Reshaping an antibody Fv against a DUF433 domain-containing protein

The starting design is an antibody Fv that lays its VH CDR-H3 across the loops and adjoining helices of a DUF433 domain-containing protein, with CDR-H1 on one flank and the VL loops on the other. All structures and binding outcomes described here are computed, not measured. Numbering runs sequentially along each chain.

Target: MKTAPRVISNPAILGGKLVVKGTRISVEFILELMTSGMTVSEIIKEYPQLTAADIKAAFNQDIATAIT

Starting design: VH: QVQLQQSGAELVKPGASVKISCKASGVTFTFYWINWVKQRPGKGLEWIGQIYLSNGDTNYNGKFKGKATLTADKSSSTAYMQLSSLSSEDSAVYFCARGAGDSPASTMFYWGQGTSVTVSS VL: DIQMTQTTSSLSASLGDRVTISCRASQDIDGYLNWYQQKPDGTVKLLIYYASRLYSGVPSRFSGSGSGTDYSLTISNLEQEDIATYFCQQDDDLPLTFGGGTKLEIK

This is the structural model for those sequences.
């Protein structure tokens, strides 16, 4: 089996928005934090449930969505 | 490090109102929920409600609608809870606690020290 | 509303023991279960989130497990500083709800 996805959707969480698995933090929220000026280091400090890999997965998901 | 500093203990008369503050320090952003929790001896912990600091959005436990009113001052990173029509059942320690993220249902990563409210005639 | 039950209201144990505190939800909460420690002075801190994830700075003798409706907190090698009340809390749905707490004493 390949690696489990880091981002998932669940209708009970934020109306089905893509979230980081094991958290209730949406991909959209992470992207908004970065466009508001937070660095990866600041995001991890403020949102302890997130890792750098999770933030990378949020970007990769955004790129994949835009291509399709 | 994130710290939540609550206002001091309150001794109040029945029927009065009280306003408790919760100031977040160590952060420059306001993209999180502040939760309020009541603790009475022998009754455990009860979630009162929450406020999103950046825009003032609120969710209340239906049990506390009409009792608690939540407000925020984004510029000072401070949340407030006003308790109205105080009675002996409102005597408790009240905590604020910070979530982390956009979801209303979340883990409370940081807790204030608690504010004791005593209602006496 | 999701009800959280901690059937054991108090425990006594010896230093060095392993203790397990149980928590049951009235419905499947999909692992959205947190554990908090409240010290005798009233201070509260997070120990475990998402059933089994250890919060930063929490000693590794604390661990969480469970799924569905049944969850537990385990403290191995009990230390004097572990005298506290332990609360579970679900964050699957609003209103957020807590278990009744389990008070741990060292005998």
């Amino acid at each position: 089996m390949k690696t489990a996805p880091r981002v998932i959707s669940n209708p009970a969480i934020l109306g089905g928005k893509l979230v980081v698995k094991g958290t209730r933090i949406s991909v959209e929220f992470i992207l908004e934090l970065m466009t508001s000026g937070m660095t990866v280091s600041e995001i991890i400090k403020e949102y302890p449930q997130l890792t750098a890999a999770d933030i990378k997965a949020a970007f990769n998901q955004d790129i994949a969505t835009a291509i399709t | 490090q994130v710290q939540l500093q609550q206002s001091g203990a309150e001794l109040v008369k029945p029927g009065a109102s009280v306003k408790i503050s919760c100031k977040a320090s160590g952060v420059t952003f306001t993209f999180y929920w502040i939760n309020w929790v009541k603790q009475r001896p022998g009754k455990g912990l009860e979630w009162i409600g929450q406020i999103y600091l950046s825009n003032g959005d609120t969710n209340y436990n239906g049990k506390f609608k009409g009792k608690a009113t939540l407000t925020a001052d984004k510029s000072s990173s401070t949340a407030y809870m006003q308790l109205s029509s105080l009675s002996s059942e409102d005597s408790a320690v009240y905590f604020c606690a910070r979530g982390a993220g956009d979801s209303p249902a979340s883990t409370m990563f940081y807790w204030g020290q608690g504010t004791s409210v005593t209602v006496s005639s | 509303d999701i009800q959280m039950t901690q059937t054991t209201s108090s425990l006594s144990a010896s230093l060095g023991d392993r203790v397990t505190i149980s928590c049951r939800a009235s419905q499947d909460i999909d692992g959205y279960l947190n554990w908090y420690q409240q010290k005798p002075d009233g201070t509260v801190k997070l120990l475990i989130y998402y059933a089994s994830r250890l919060y930063s700075g929490v000693p590794s003798r604390f661990s969480g497990s469970g799924s569905g409706t049944d969850y537990s907190l385990t403290i191995s090698n009990l230390e004097q500083e572990d005298i506290a009340t332990y609360f579970c809390q679900q964050d699957d749905d609003l209103p957020l709800t807590f278990g009744g707490g389990t008070k741990l004493e060292i005998k």

VH Arg98 forms a salt bridge with target Glu46, and VL Asp92 with target Arg24. Aromatic side chains from VH and VL gather around target Pro48 and Gln49. Each round is compared with the reference, the best design so far, and residues without a VH or VL label belong to the target.

Round 1 puts phenylalanine in place of VH Gly101, a CDR-H3 residue that only grazes Ile25, Phe29 and Tyr47. This is predicted to impair binding severely and is dropped. No reliable pose emerges, perhaps because the ring has no room.

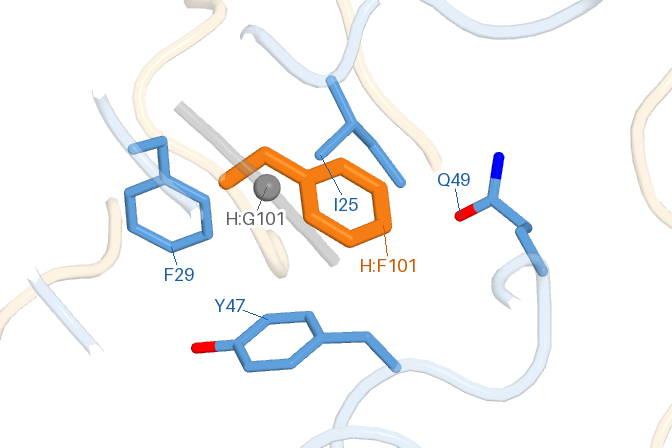
Phenylalanine in place of VH Gly101 near Ile25, Phe29, Tyr47 and Gln49, with the old side chain gray, the new orange and target residues blue. Only one of the repeated predictions is pictured each time, with dashes for its possible hydrogen bonds; the text counts only contacts that most of the models share.

Round 2 tries asparagine in place of VL Asp30, in CDR-L1, which has no lasting target contact. Predicted binding is about the same, so aspartate stays. Asparagine finds no partner either, suggesting this charge matters little.

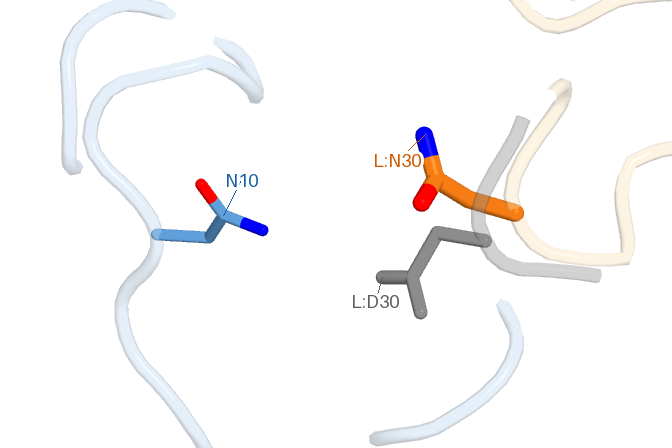
Asparagine in place of VL Asp30, with Asn10.

Round 3 makes two CDR-H1 changes: asparagine in place of VH Val27, which rests against Glu46, and methionine in place of VH Phe29, which touches Met38. The pair is computed to be roughly neutral and is not kept. The asparagine hydrogen-bonds to Glu46 and the methionine lies against Glu46 and Tyr47, apparently an even trade.

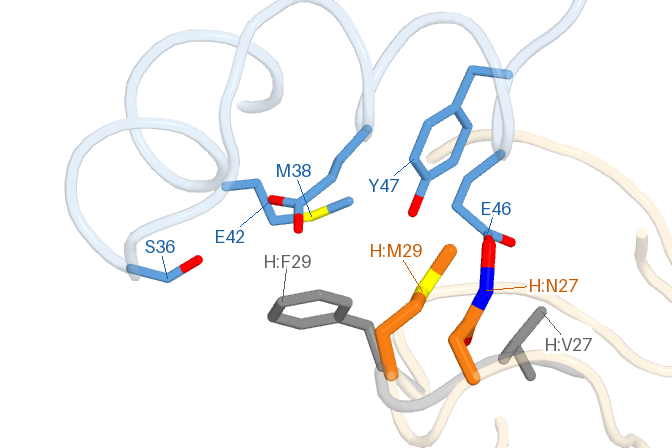
Asparagine and methionine in place of VH Val27 and Phe29, near Met38, Glu46 and Tyr47.

Round 4 places leucine at VL Tyr49, a framework residue lying against Gln49. The variant is predicted to bind worse and is set aside. Leucine still touches Gln49, and VL Arg53 gains a hydrogen bond to that residue's backbone, so the contacts leave the loss unexplained. A flat ring may simply fit better.

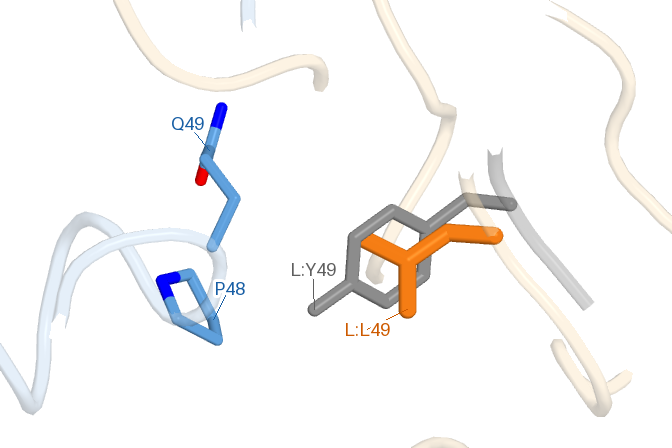
Leucine in place of VL Tyr49, beside Pro48 and Gln49.

Round 5 brings glutamine in place of VL Tyr50, which covers Gly22 from CDR-L2. Expected binding hardly moves, and tyrosine remains. Glutamine hydrogen-bonds to the Gly22 backbone, while gains and losses around Arg24 seem to cancel.

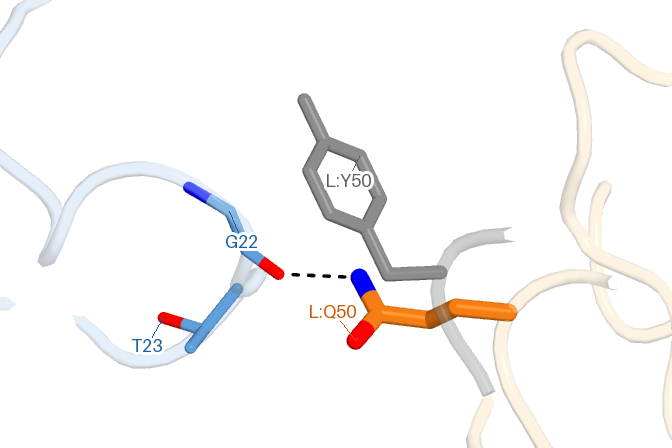
Glutamine in place of VL Tyr50, beside Gly22 and Thr23.

Round 6 combines isoleucine in place of VH Val27, next to Glu46, with glycine in place of VL Asp91, whose CDR-L3 backbone hydrogen-bonds to Arg24. The design is predicted to bind about as well, leaving the reference unchanged. Both contacts survive, plausibly because isoleucine resembles valine and a backbone bond needs no side chain.

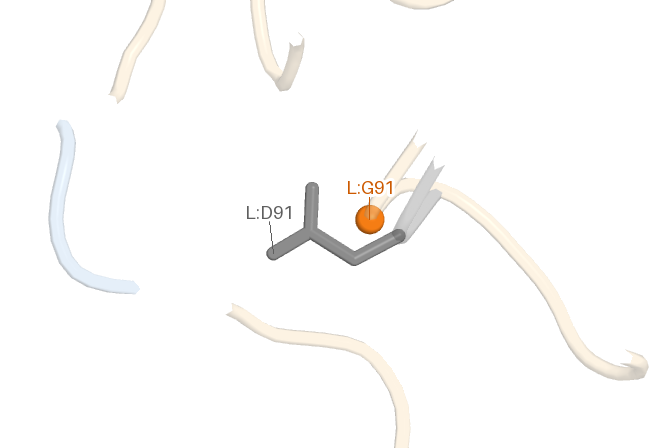
Glycine in place of VL Asp91, with no target residue near enough to draw.

Round 7 tests tryptophan in place of VL Tyr32, which sits against Ile13 and Arg24 from CDR-L1. It is predicted to improve binding and becomes the reference. The larger ring also covers Gly22 and Thr23, and that broader surface likely explains the gain. Arg24 picks up a salt bridge from VL Asp91 and a backbone hydrogen bond from VH Ala105, though VH Asp102 loses its bonds to Ser26.

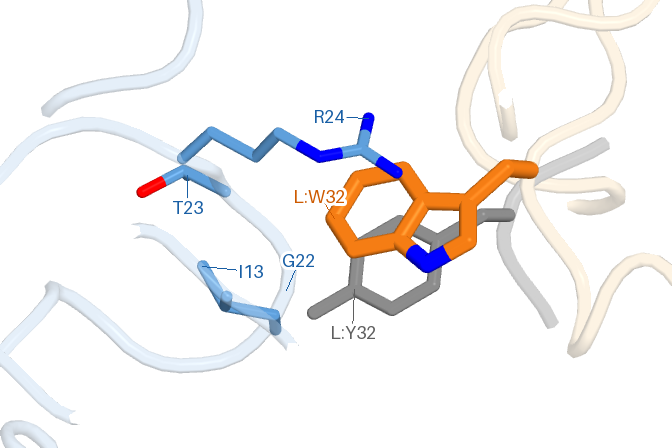
Tryptophan in place of VL Tyr32, with Ile13, Gly22, Thr23 and Arg24.

Round 8 puts valine in place of VH Gly101, now just brushing Phe29 and Tyr47. This is expected to be a far weaker binder and is discarded. Valine does reach Ile25, but its branched side chain probably crowds the loop.

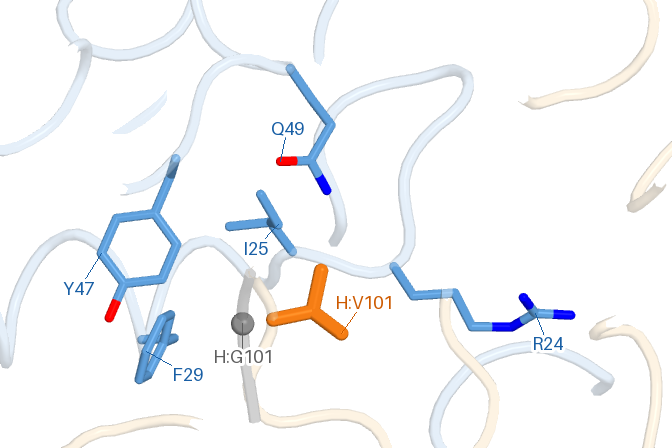
Valine in place of VH Gly101, near Ile25, Phe29 and Tyr47.

Round 9 tries leucine in place of the same lightly touching VH Gly101. It is predicted to bind much more weakly, so glycine stays. There is no dependable pose. With phenylalanine and valine, this suggests that the site lacks space or needs glycine's backbone freedom.

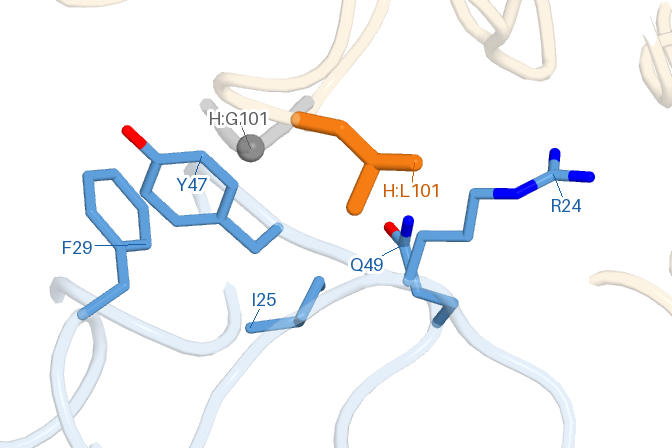
Leucine in place of VH Gly101, near Ile25, Phe29 and Tyr47.

Round 10 pairs glutamine in place of VH Asp102, which leans on Phe29 from CDR-H3, with arginine in place of VL Asp91, a salt-bridge partner of Arg24. Together they are computed to be unfavorable and are dropped. The glutamine keeps Phe29 and hydrogen-bonds to Ser26, while the arginine brings positive charge up against Arg24. Repulsion is a likely cause, although neither change is tested alone.

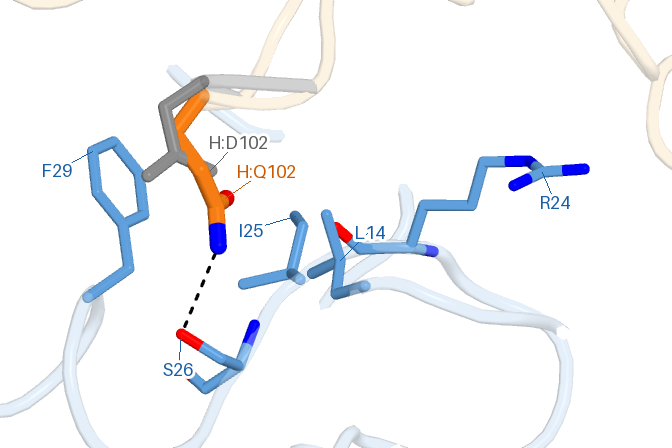
Glutamine in place of VH Asp102, near Arg24, Ser26 and Phe29.

Round 11 has tyrosine in place of VH Phe31, a CDR-H1 residue that touches Phe29, Leu33 and Ser36 and hydrogen-bonds to Tyr47 through its backbone. Predicted binding holds level, and phenylalanine is retained. The contacts are the same, so the hydroxyl seems to add nothing.

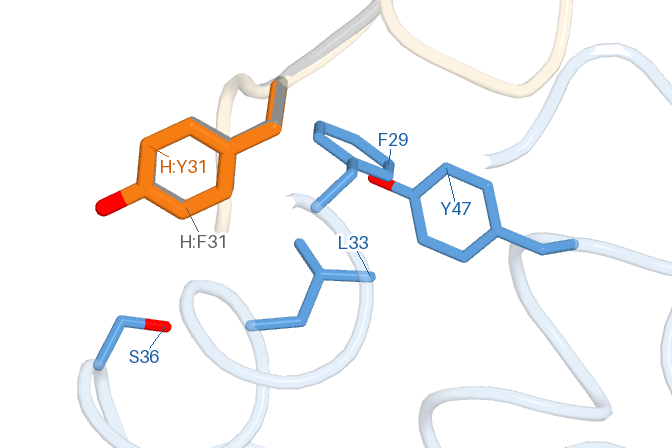
Tyrosine in place of VH Phe31, with Phe29, Leu33, Ser36 and Tyr47.

Round 12 introduces leucine in place of VH Ser103, which adjoins Arg24 in CDR-H3. The change is predicted to impair binding and is not kept. Leucine adds contact with Leu14, but the VL Asp91 salt bridge disappears, perhaps because the extra bulk disturbs Arg24.

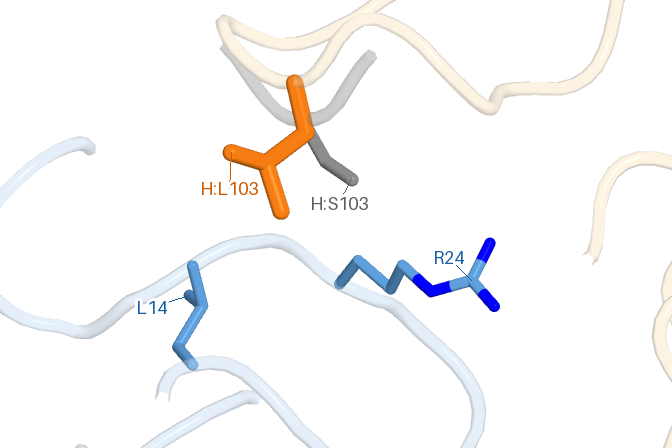
Leucine in place of VH Ser103, beside Leu14 and Arg24.

Round 13 puts leucine in place of VL Trp32, which spans Ile13, Gly22, Thr23 and Arg24. It is predicted to bind far worse, so tryptophan stays. Leucine reaches only Arg24, which loses its bridge to VL Asp91. The order of tryptophan, tyrosine and leucine suggests that this patch rewards a broad aromatic face.

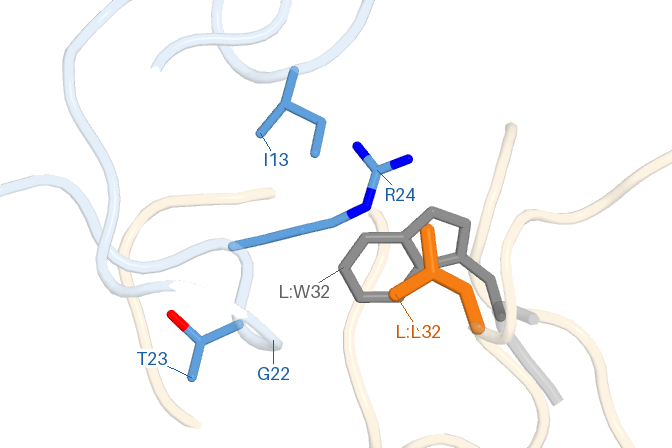
Leucine in place of VL Trp32, with Ile13, Gly22, Thr23 and Arg24.

Round 14 tries valine in place of VH Phe31, whose ring meets Phe29, Leu33 and Ser36. A weaker binder is expected, and the reference stands. Valine keeps Phe29 and the backbone bond to Tyr47, but seems too short for Leu33 and Ser36 and offers nothing in exchange.

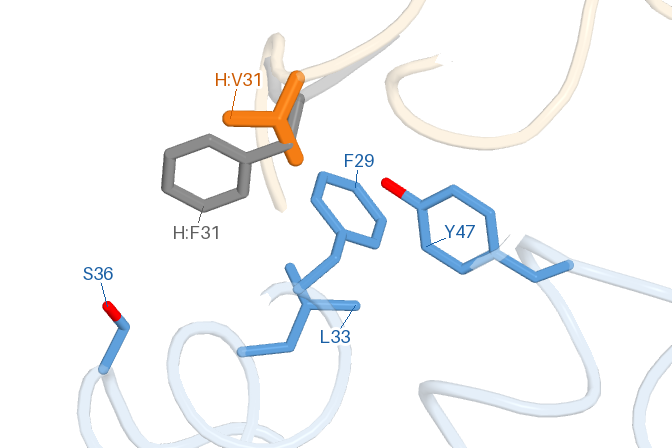
Valine in place of VH Phe31, with Phe29, Leu33, Ser36 and Tyr47.

Round 15 tests tyrosine in place of VL Arg53, which touches Gly22 and hydrogen-bonds to the Lys21 backbone from CDR-L2. The computed effect is negligible, and arginine remains. Tyrosine makes no persistent contact, so the arginine's interactions probably contribute little.

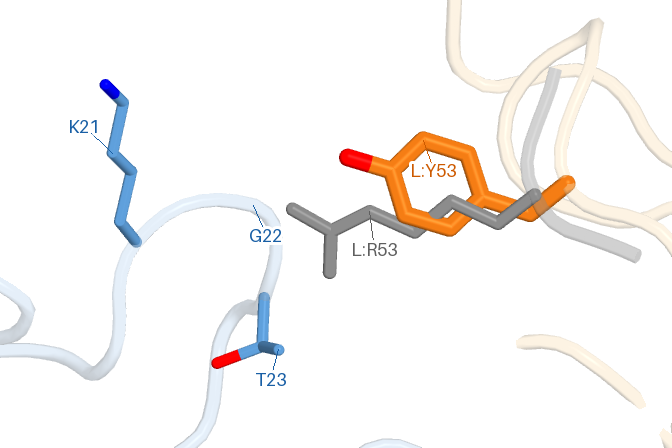
Tyrosine in place of VL Arg53, near Lys21, Gly22 and Thr23.

Round 16 puts glutamate in place of VH Asp102, which touches only Phe29. This design is predicted to bind more tightly and takes over as the reference. Glutamate keeps Phe29, meets Leu14, forms a salt bridge with Lys17 and hydrogen-bonds to the side chain and backbone of Ser26. One extra methylene apparently brings the carboxylate within reach of these partners.

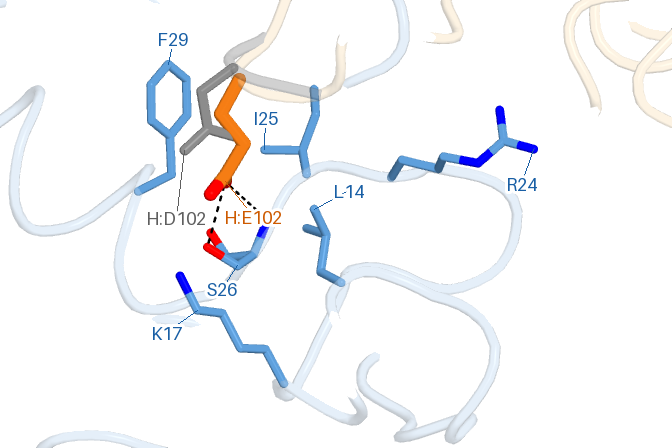
Glutamate in place of VH Asp102, with Leu14, Lys17, Ser26 and Phe29.

Round 17 tries glycine in place of VH Glu102, with its contacts to Leu14, Lys17, Ser26 and Phe29. The change is computed to be unfavorable, and glutamate is kept. Glycine merely skims Phe29, and the VL Asp91 salt bridge also goes, supporting the idea that this side chain anchors the loop.

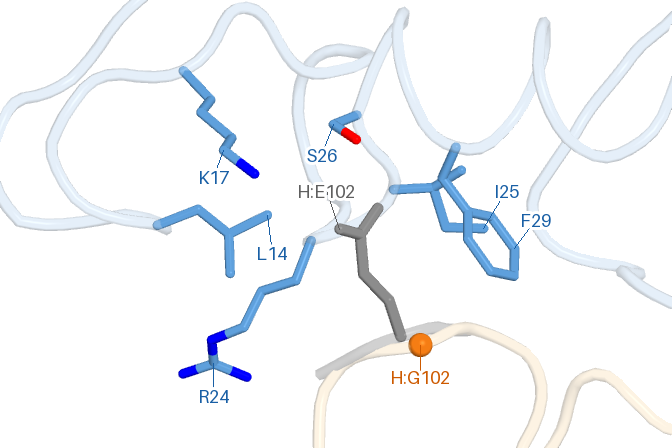
Glycine in place of VH Glu102, with Leu14, Lys17, Ser26 and Phe29.

Round 18 combines glycine in place of VH Phe29, now against Ser36, Gly37 and Met38, with lysine in place of VH Phe31, against Phe29, Leu33 and Ser36. The pair is predicted to bind better and becomes the reference. Lysine gives up Leu33 and Ser36 but keeps Phe29 and the backbone bond to Tyr47, and forms a salt bridge with Glu32. Glycine scarcely touches Glu46, while neighboring VH Thr28 now meets Met38 and hydrogen-bonds to Glu46. The new charge pair, a resettled loop or both could be responsible.

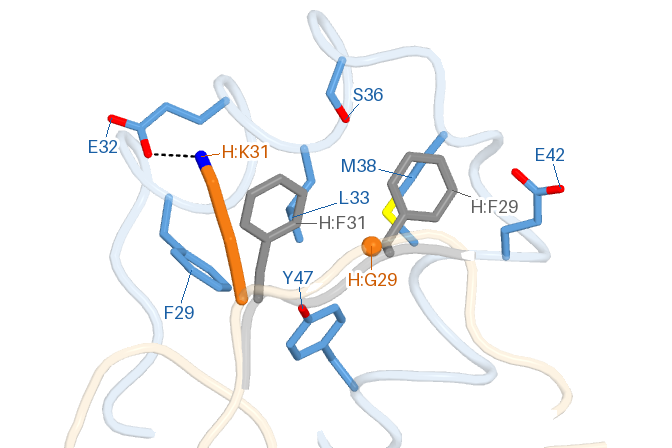
Glycine and lysine in place of VH Phe29 and Phe31, near Phe29, Glu32, Met38 and Tyr47.

That design is the best overall. It carries VH Gly29, Lys31 and Glu102 with VL Trp32, has a confidently modelled interface, and is predicted to bind far better than the start.

Final design: VH: QVQLQQSGAELVKPGASVKISCKASGVTGTKYWINWVKQRPGKGLEWIGQIYLSNGDTNYNGKFKGKATLTADKSSSTAYMQLSSLSSEDSAVYFCARGAGESPASTMFYWGQGTSVTVSS VL: DIQMTQTTSSLSASLGDRVTISCRASQDIDGWLNWYQQKPDGTVKLLIYYASRLYSGVPSRFSGSGSGTDYSLTISNLEQEDIATYFCQQDDDLPLTFGGGTKLEIK

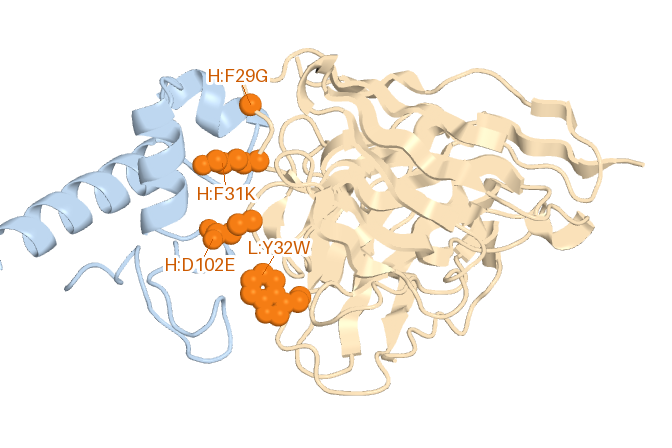
The final complex, with the target pale blue, the binder pale orange and the changed side chains as orange spheres.

For this target, the predictions favor a broad aromatic ring at VL 32 over Thr23 and Arg24, with VL Asp91 and Asp92 answering the arginine's charge. They favor a long acidic side chain at VH 102 for Lys17 and Ser26, beside glycine at VH 101 and a small residue at VH 103. VH 31 suits either an aromatic ring against Phe29 and Leu33 or, better, lysine reaching Glu32 when VH 29 is glycine. VL Tyr49 is best left against Gln49, while VH Arg98 at Glu46 and VH Phe109 at Pro48 persist but go untested. The things to avoid are bulk at VH 101 or 103, aliphatic replacements for the rings at VH 31, VL 32 and VL 49, and probably positive charge beside Arg24.